Changes to a minibinder for a Flavobacterium DUF6913 protein

The starting design was a 68-residue helical minibinder that the model could not place reliably on its target, a DUF6913 domain-containing protein from Flavobacterium. All structures and effects described here are computed predictions that no experiment has verified. Each candidate was made from, and compared with, the best design so far, called the parent. Residues belong to the binder unless assigned to the target.

Target sequence: MRVVFQRKKALLADLVSKGIVEENIKIVVYKDKIDKKEAYTCPTFGIKNLNLKGEITENLLKDFIKEEFDLLISYYDIEKAMLMLVTQNSKAKFKVGFTSIDKRLNRVMIDTNVREHKVFVNELFKYLKNIKPNII

Starting sequence: NSPYEDESDEERIERLLLEGPALIQIIMGSGKASKKDREIVDKFKSALDKGDVTESDLEELLRALRQL

In silico complex, binder last:
């Protein structure tokens, strides 16, 4: 089961072209502002899903964080507290992100940005070819 | 420039009040917080109590997190 945190249409298309079955991809999106009139196609969260103790309050997001996915792709290249909190607290077995983000959050960091989705996917798949499914 | 597009002053203040405690929880919950990290956290908490939280205060917490 693969997980993409922060949606990008072109990224999803590139992952599918590399052989990932789309039905095995879950997507979760953080947005600075939630538009109540928008019909979001995937789970979408905002800053108001934090309480004043710094805890995530939305049950769906809490369940997402607790699930032990095989791979979490944290597709953001700008440090924001909500994004970093979700990446850090996720129980995913393997975490991938960008070198522009705190080096301790992700096990593998790719030196590109969100605009270069083909570079990201190509570099990610080089690493994935060398990773055993059971990392114990 | 704010990394949060079209943010009002009220929205910025609300965000700082929500993000700051989240970062503090990450730093303090790690089990690796240094004396310097705790001082940065205490400084942020003081700014919260005074109502004077700024983007600079949040950035200081982010730098402390990066050093863990």
């Amino acid at each position: 089961m693969r997980v993409v945190f922060q949606r990008k249409k072109a990224l999803l298309a590139d992952l599918v072209s590399k052989g990932i079955v789309e039905e095995n991809i879950k997507i979760v999106v953080y947005k600075d502002k939630i538009d109540k009139k928008e019909a979001y196609t995937c789970p979408t969260f905002g800053i108001k899903n934090l309480n004043l103790k710094g805890e995530i309050t939305e049950n769906l997001l809490k369940d997402f964080i607790k699930e032990e996915f095989d791979l979490l792709i944290s597709y953001y290249d700008i440090e924001k507290a909500m994004l970093m909190l979700v990446t850090q607290n996720s129980k995913a077995k393997f975490k991938v992100g960008f070198t522009s983000i705190d080096k301790r959050l992700n096990r593998v960091m790719i030196d590109t940005n969100v605009r270069e989705h083909k570079v990201f996917v190509n570099e990610l798949f080089k690493y994935l070819k060398n990773i055993k499914p059971n990392i114990i | 420039n704010s990394p949060y597009e079209d943010e009002s002053d009220e929205e910025r203040i609300e965000r700082l009040l929500l993000e700051g405690p989240a970062l503090i929880q990450i730093i303090m919950g790690s089990g690796k917080a240094s004396k310097k990290d705790r001082e940065i956290v205490d400084k942020f908490k003081s700014a919260l109590d005074k109502g004077d939280v700024t983007e600079s205060d949040l950035e200081e917490l982010l730098r402390a997190l990066r050093q863990l």

1. E19V+L65R changed the first and third helices, where neither residue had a known partner. Adding the pair was predicted to weaken binding. The candidate also lacked a reliable placement, leaving no contacts to explain the loss.

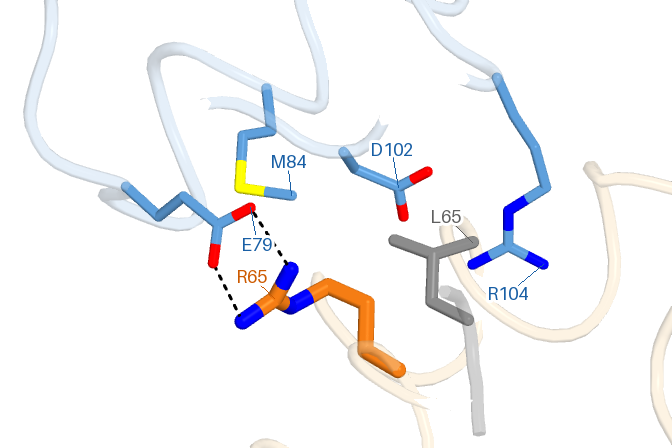
L65R near target E79, M84, D102 and R104, with the old side chain gray, the new one orange and target residues blue. Each close-up shows one of several predicted models, with close polar atoms joined by dashes; a bond that most other predictions lack is treated as absent in the text.

2. E5K+L17I+A22S altered the N-terminal loop and first helix of the same unplaced parent. The resulting affinity was computed to be lower. No defined interface emerged, so the cause remained unknown.

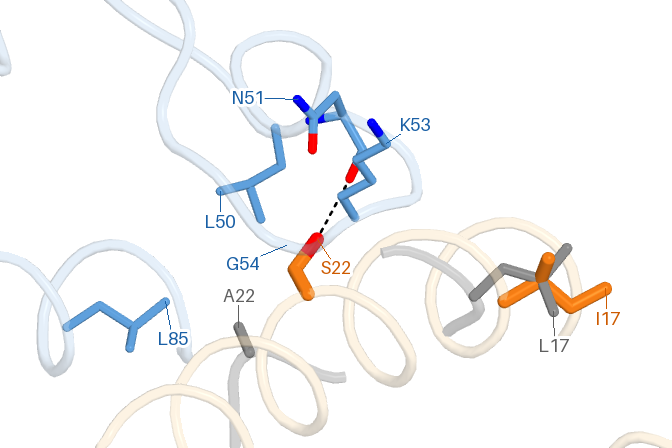
A22S and L17I near target L50, N51, K53, G54 and L85.

3. P21M+A47L replaced residues in the first and second helices, again without known contacts. The binder showed a large predicted gain in affinity and became the parent. It now had a defined position, with M21 against target L52 and L47 making no lasting contact. Removing proline may have regularized the helix while methionine supplied a hydrophobic contact, although neither change was tested alone.

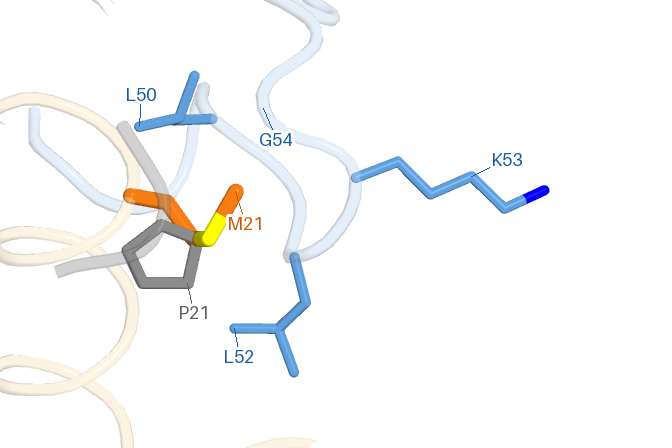
P21M beside target L50, L52, K53 and G54.

4. L18Y+I27V+L68F changed a leucine resting on target I47, N51 and L52, and two residues that grazed target R104. These changes were expected to make binding much weaker. Y18 additionally reached target L50, F68 lay against target R104, and V27 still only grazed it. The extra contacts did not explain the loss, though tyrosine may have fitted less well than leucine.

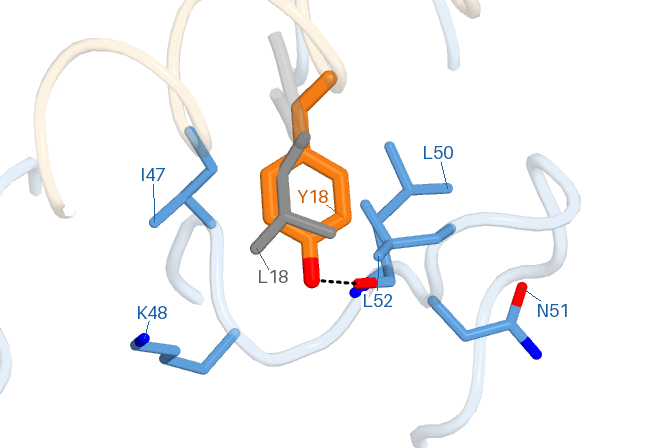
L18Y beside target I47, K48, L50, N51 and L52.

5. K32T+K50S removed lysines from a loop and the second helix, neither in sustained contact with the target. Modelled affinity improved, and this candidate became the parent. T32 brushed target R104, while S50 made no lasting contact. S30 also met target R104, R15 reached target I47, and a backbone hydrogen bond to target Q88 passed from Q25 to I26. Less positive charge near the target arginine may have helped.

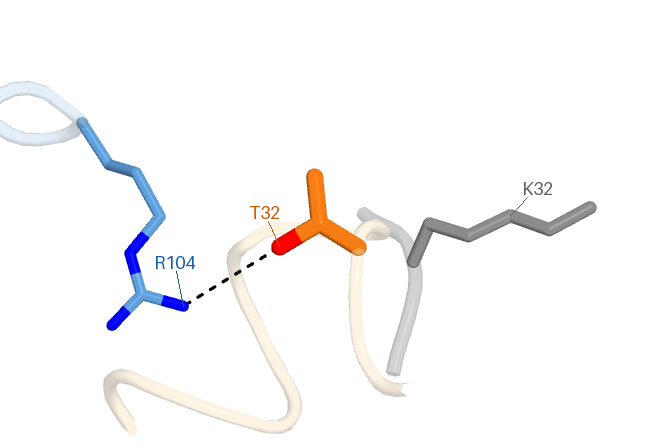
K32T beside target R104.

6. Y4F+L17W+L48V changed a tyrosine hydrogen-bonded to target D32, a leucine skimming target L52, and a second-helix leucine resting on that same residue. Predicted affinity fell far below the parent's. F4 stayed against target D32 but lacked the hydroxyl needed for the bond. W17 lay on target L52 and bonded to its backbone, while V48 lost contact. The missing hydroxyl and the bulky tryptophan were both plausible causes.

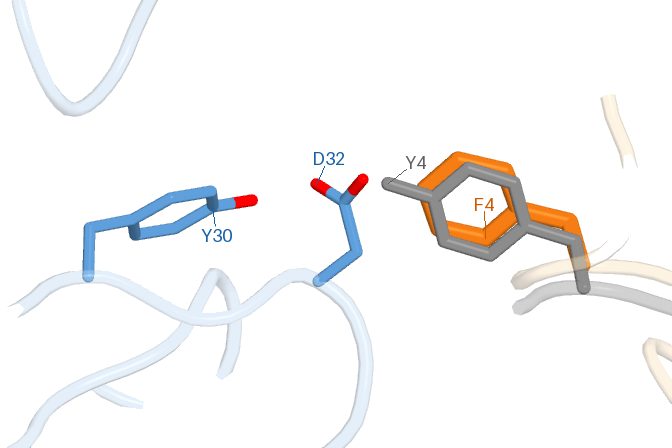
Y4F beside target Y30 and D32.

7. I26M+I27K replaced one isoleucine lying against target M84, L85 and Q88, and another at the edge of target R104. Binding was predicted to weaken. M26 kept those contacts and added target L105. K27 formed a salt bridge with target D102 but sat close to the positive target R104, where repulsion may have outweighed the benefit.

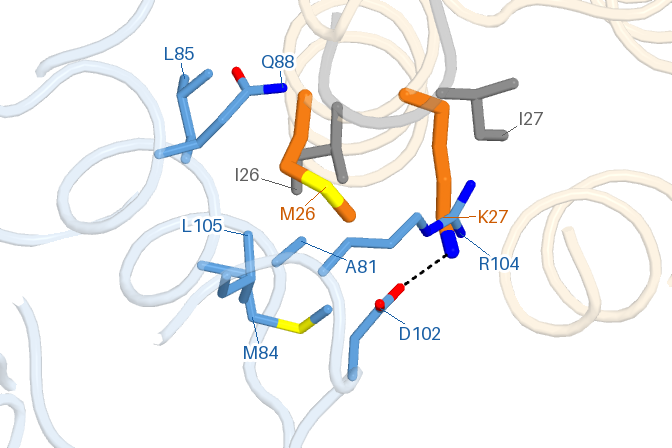
I26M and I27K near target M84, L85, Q88, D102, R104 and L105.

8. L18Q+M21F changed the leucine on target I47, N51 and L52 and the methionine on target L52 and G54. The pair severely compromised computed affinity. Q18 touched target I47 and L50, bonding to the latter's backbone, and F21 moved to target K53. Both had left target L52, suggesting that a polar bond was a poor exchange for hydrophobic cover there.

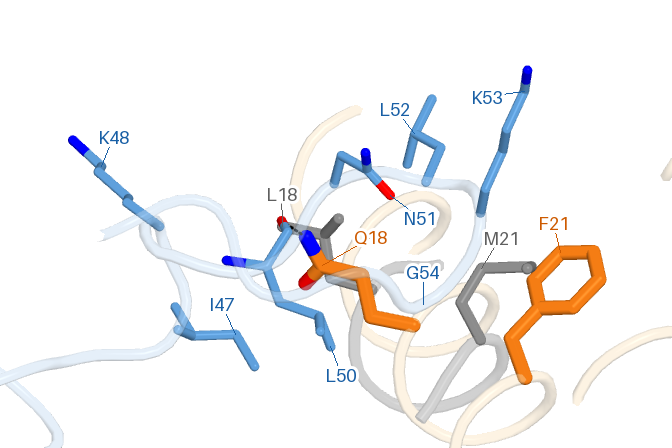
L18Q and M21F beside target I47, L50, N51, L52, K53 and G54.

9. L17K+D52N changed the leucine skimming target L52 and a loop aspartate with no regular partner. The binder's expected affinity roughly matched that of the parent, which was retained. K17 lay against target L52, presumably through its hydrocarbon stem, and N52 stayed unengaged. Lost contacts at E19 and Q25 may have offset any benefit.

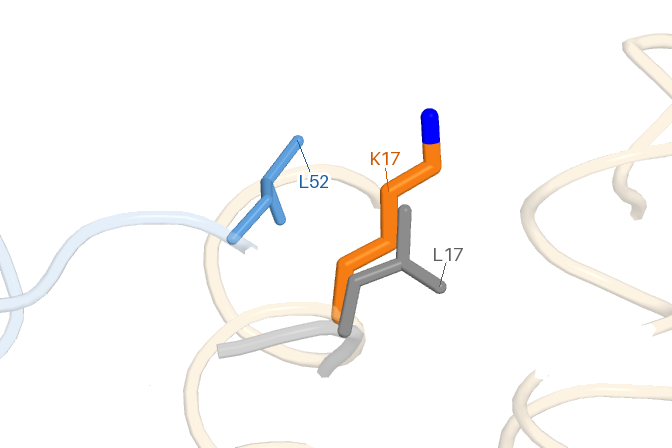
L17K beside target L52.

10. I26F+L48V changed the isoleucine on target M84, L85 and Q88 and the second-helix leucine on target L52. Adding them made little difference to predicted binding, so the parent stayed. F26 left target L85 but reached target D102, R104 and L105, while V48 held its contact. Losses elsewhere, including the bond from Q25 to the backbone of target G54, may have balanced the ring's wider reach.

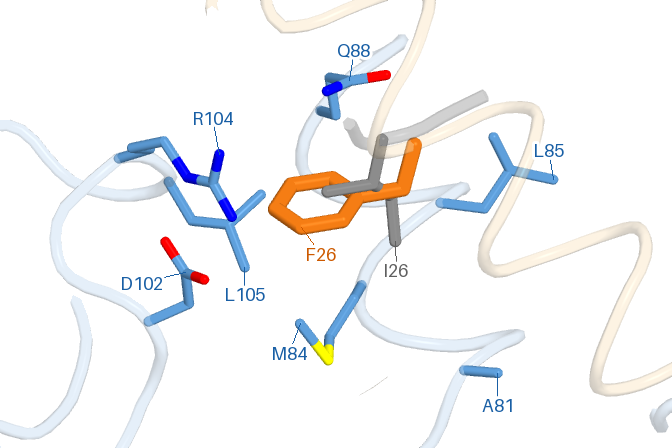
I26F among target M84, L85, Q88, D102, R104 and L105.

11. A22F+Q25K+I26D changed three residues that all touched target L85, with A22 also meeting target A81 and Q25 bonding to target G54. Modelled affinity was greatly reduced. The binder could no longer be placed reliably, perhaps because a large ring and two charges had entered a close-fitting, largely nonpolar patch.

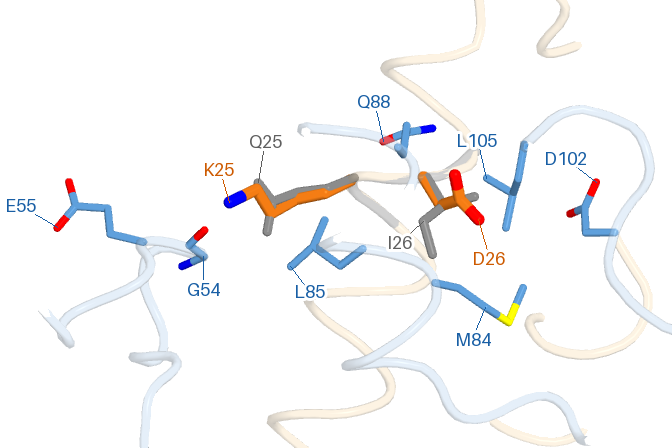
Q25K and I26D, overlaid on the parent's pose, near target G54, M84, L85 and Q88.

12. E19I+A22D+S30Q changed the glutamate on target I47 and A81, the alanine on target A81 and L85, and the serine on target R104. A large loss of affinity was predicted. The binder's position again became uncertain. Burying aspartate among hydrophobic residues was a likely cost, though the other changes could have contributed.

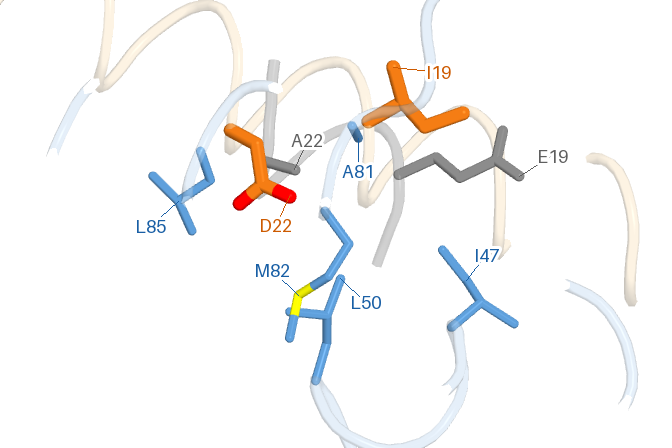
A22D and E19I near target I47, L50, A81, M82 and L85.

13. L18S+E19Y replaced the neighboring leucine and glutamate that shared target I47. Binding was expected to be far weaker. The binder shifted, leaving S18 only brushing target A81, while Y19 bonded to target E79 and lay on target M84. Y4 lost its bond to target D32. Serine was probably too small to anchor the helix as leucine had.

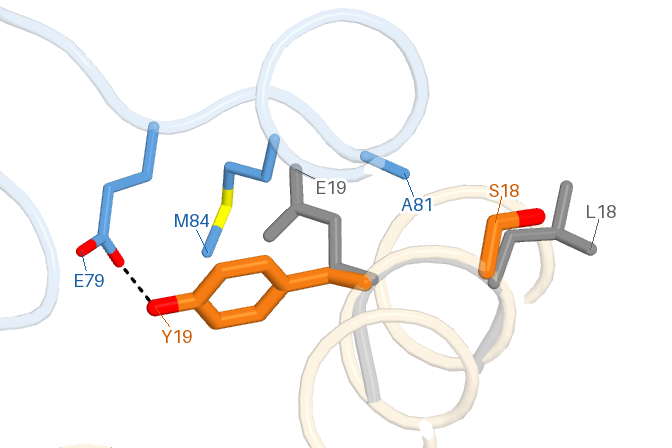
L18S and E19Y near target E79, A81 and M84, with the parent overlaid on the candidate's pose.

14. E19D+G29E shortened the glutamate on target I47 and A81 and replaced a glycine at the fringe of target Q88. Computed affinity was much poorer. D19 kept target A81 but not I47, and E29 only grazed target Q88 and N89. Since aspartate preserved the charge, lost reach or its lower helix propensity may have mattered, as may the added acid at position 29.

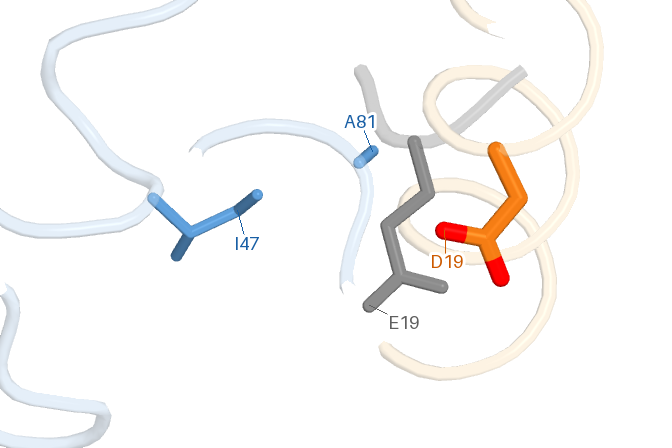
E19D beside target I47 and A81.

15. E14D+L18F+E19Q changed an unengaged glutamate and the two neighbors on target I47. The binder was predicted to lose much of the parent's affinity. F18 kept leucine's partners and added target L50, Q19 bonded to the backbone of target A81, and D14 remained free. However, the binder shifted and P3 and Y4 left target D32, possibly to accommodate the ring.

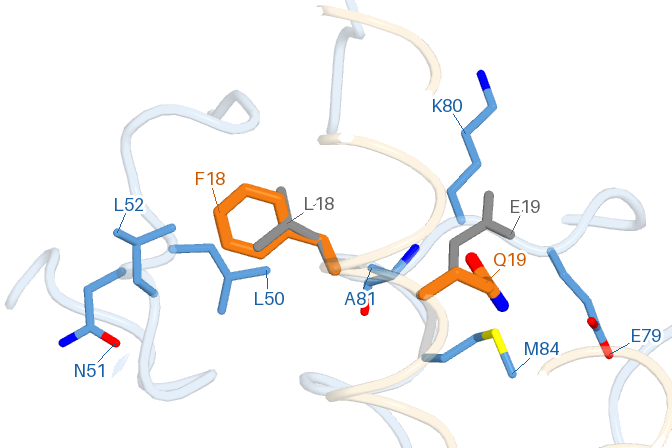
L18F and E19Q near target L50, N51, L52 and A81, with the parent overlaid on the candidate's pose.

16. A22K+Q25L changed the alanine on target A81 and L85 and the glutamine on target G54 and L85. The pair was expected to weaken binding greatly. No dependable placement remained. Lysine probably could not fit the alanine's space, and leucine could not make glutamine's side-chain hydrogen bond.

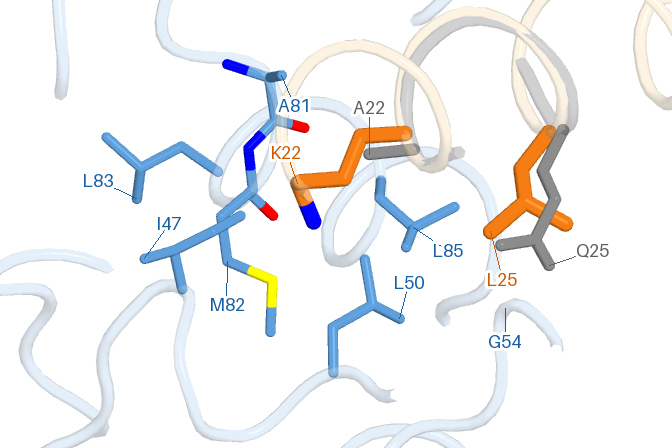
Q25L and A22K, overlaid on the parent's pose, near target G54, A81, M82 and L85.

17. L17K+I24V+I26F changed the leucine skimming target L52, an isoleucine without a regular partner, and the isoleucine on target M84, L85 and Q88. Predicted affinity improved, making this the parent. K17 rested on target L52, F26 left target L85 to extend across target D102, R104 and L105, and T32 settled against target R104. V24 made no lasting contact. Broader coverage may have helped, but L17K and I26F had each appeared in a neutral candidate, so no single change could be credited.

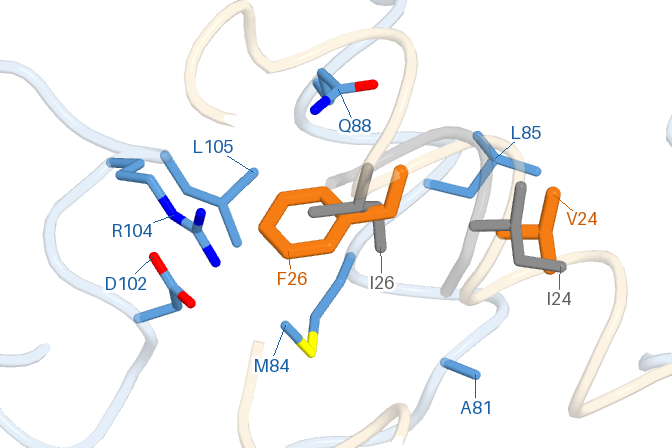
I26F and I24V, shown with target M84, L85, Q88, D102, R104 and L105.

18. A22Y+Q25E changed the alanine on target A81 and the glutamine on target G54 and L85. Modelled affinity dropped sharply relative to the parent. The binder lost its defined position, plausibly through crowding by tyrosine or a charge placed beside nonpolar surface.

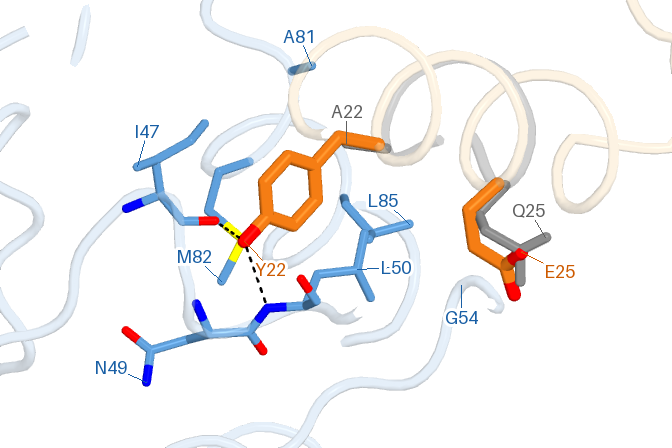
A22Y and Q25E near target I47, L50, G54, A81, M82 and L85.

Candidate 17 was the best overall, carrying P21M+A47L, K32T+K50S and L17K+I24V+I26F. Its interface was modelled with confidence, and its predicted binding far exceeded that of the starting design.

Final sequence: NSPYEDESDEERIERLKLEGMALVQFIMGSGTASKKDREIVDKFKSLLDSGDVTESDLEELLRALRQL

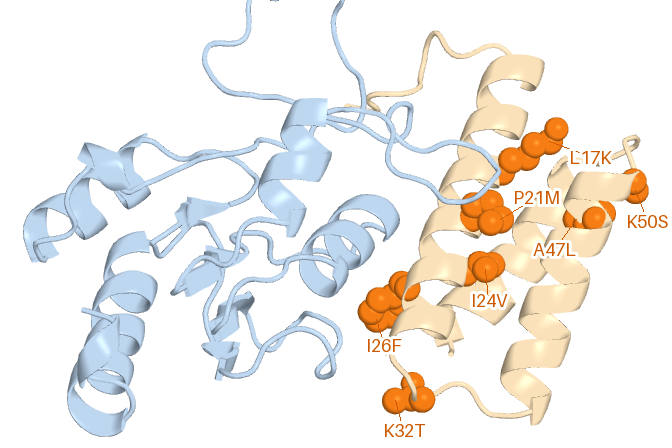
The final complex, with the target pale blue, the binder pale orange and side chains that differ from the start as orange spheres.

The predictions favored an interface carried by the first helix, with leucine at position 18 against target I47, N51 and L52, methionine at 21 across target L52 to G54, and glutamate at 19 reaching target I47. A small alanine at 22 and L23 met target A81, and a neutral glutamine at 25 lay on target G54 and L85. Position 26 suited a hydrophobic side chain, with phenylalanine spanning target M84 to L105, and position 17 accepted lysine. At the edges, Y4 hydrogen-bonded to target D32, while T32 and the backbone of L68 bonded to target R104.

Because changes always came in groups, individual preferences remained inferences. The predictions argued against proline at 21, bulk or charge at 22, aromatic or polar replacements at 18, substitutions at 19 or 25, aspartate at 26, loss of the Y4 hydroxyl, and positive charge beside target R104.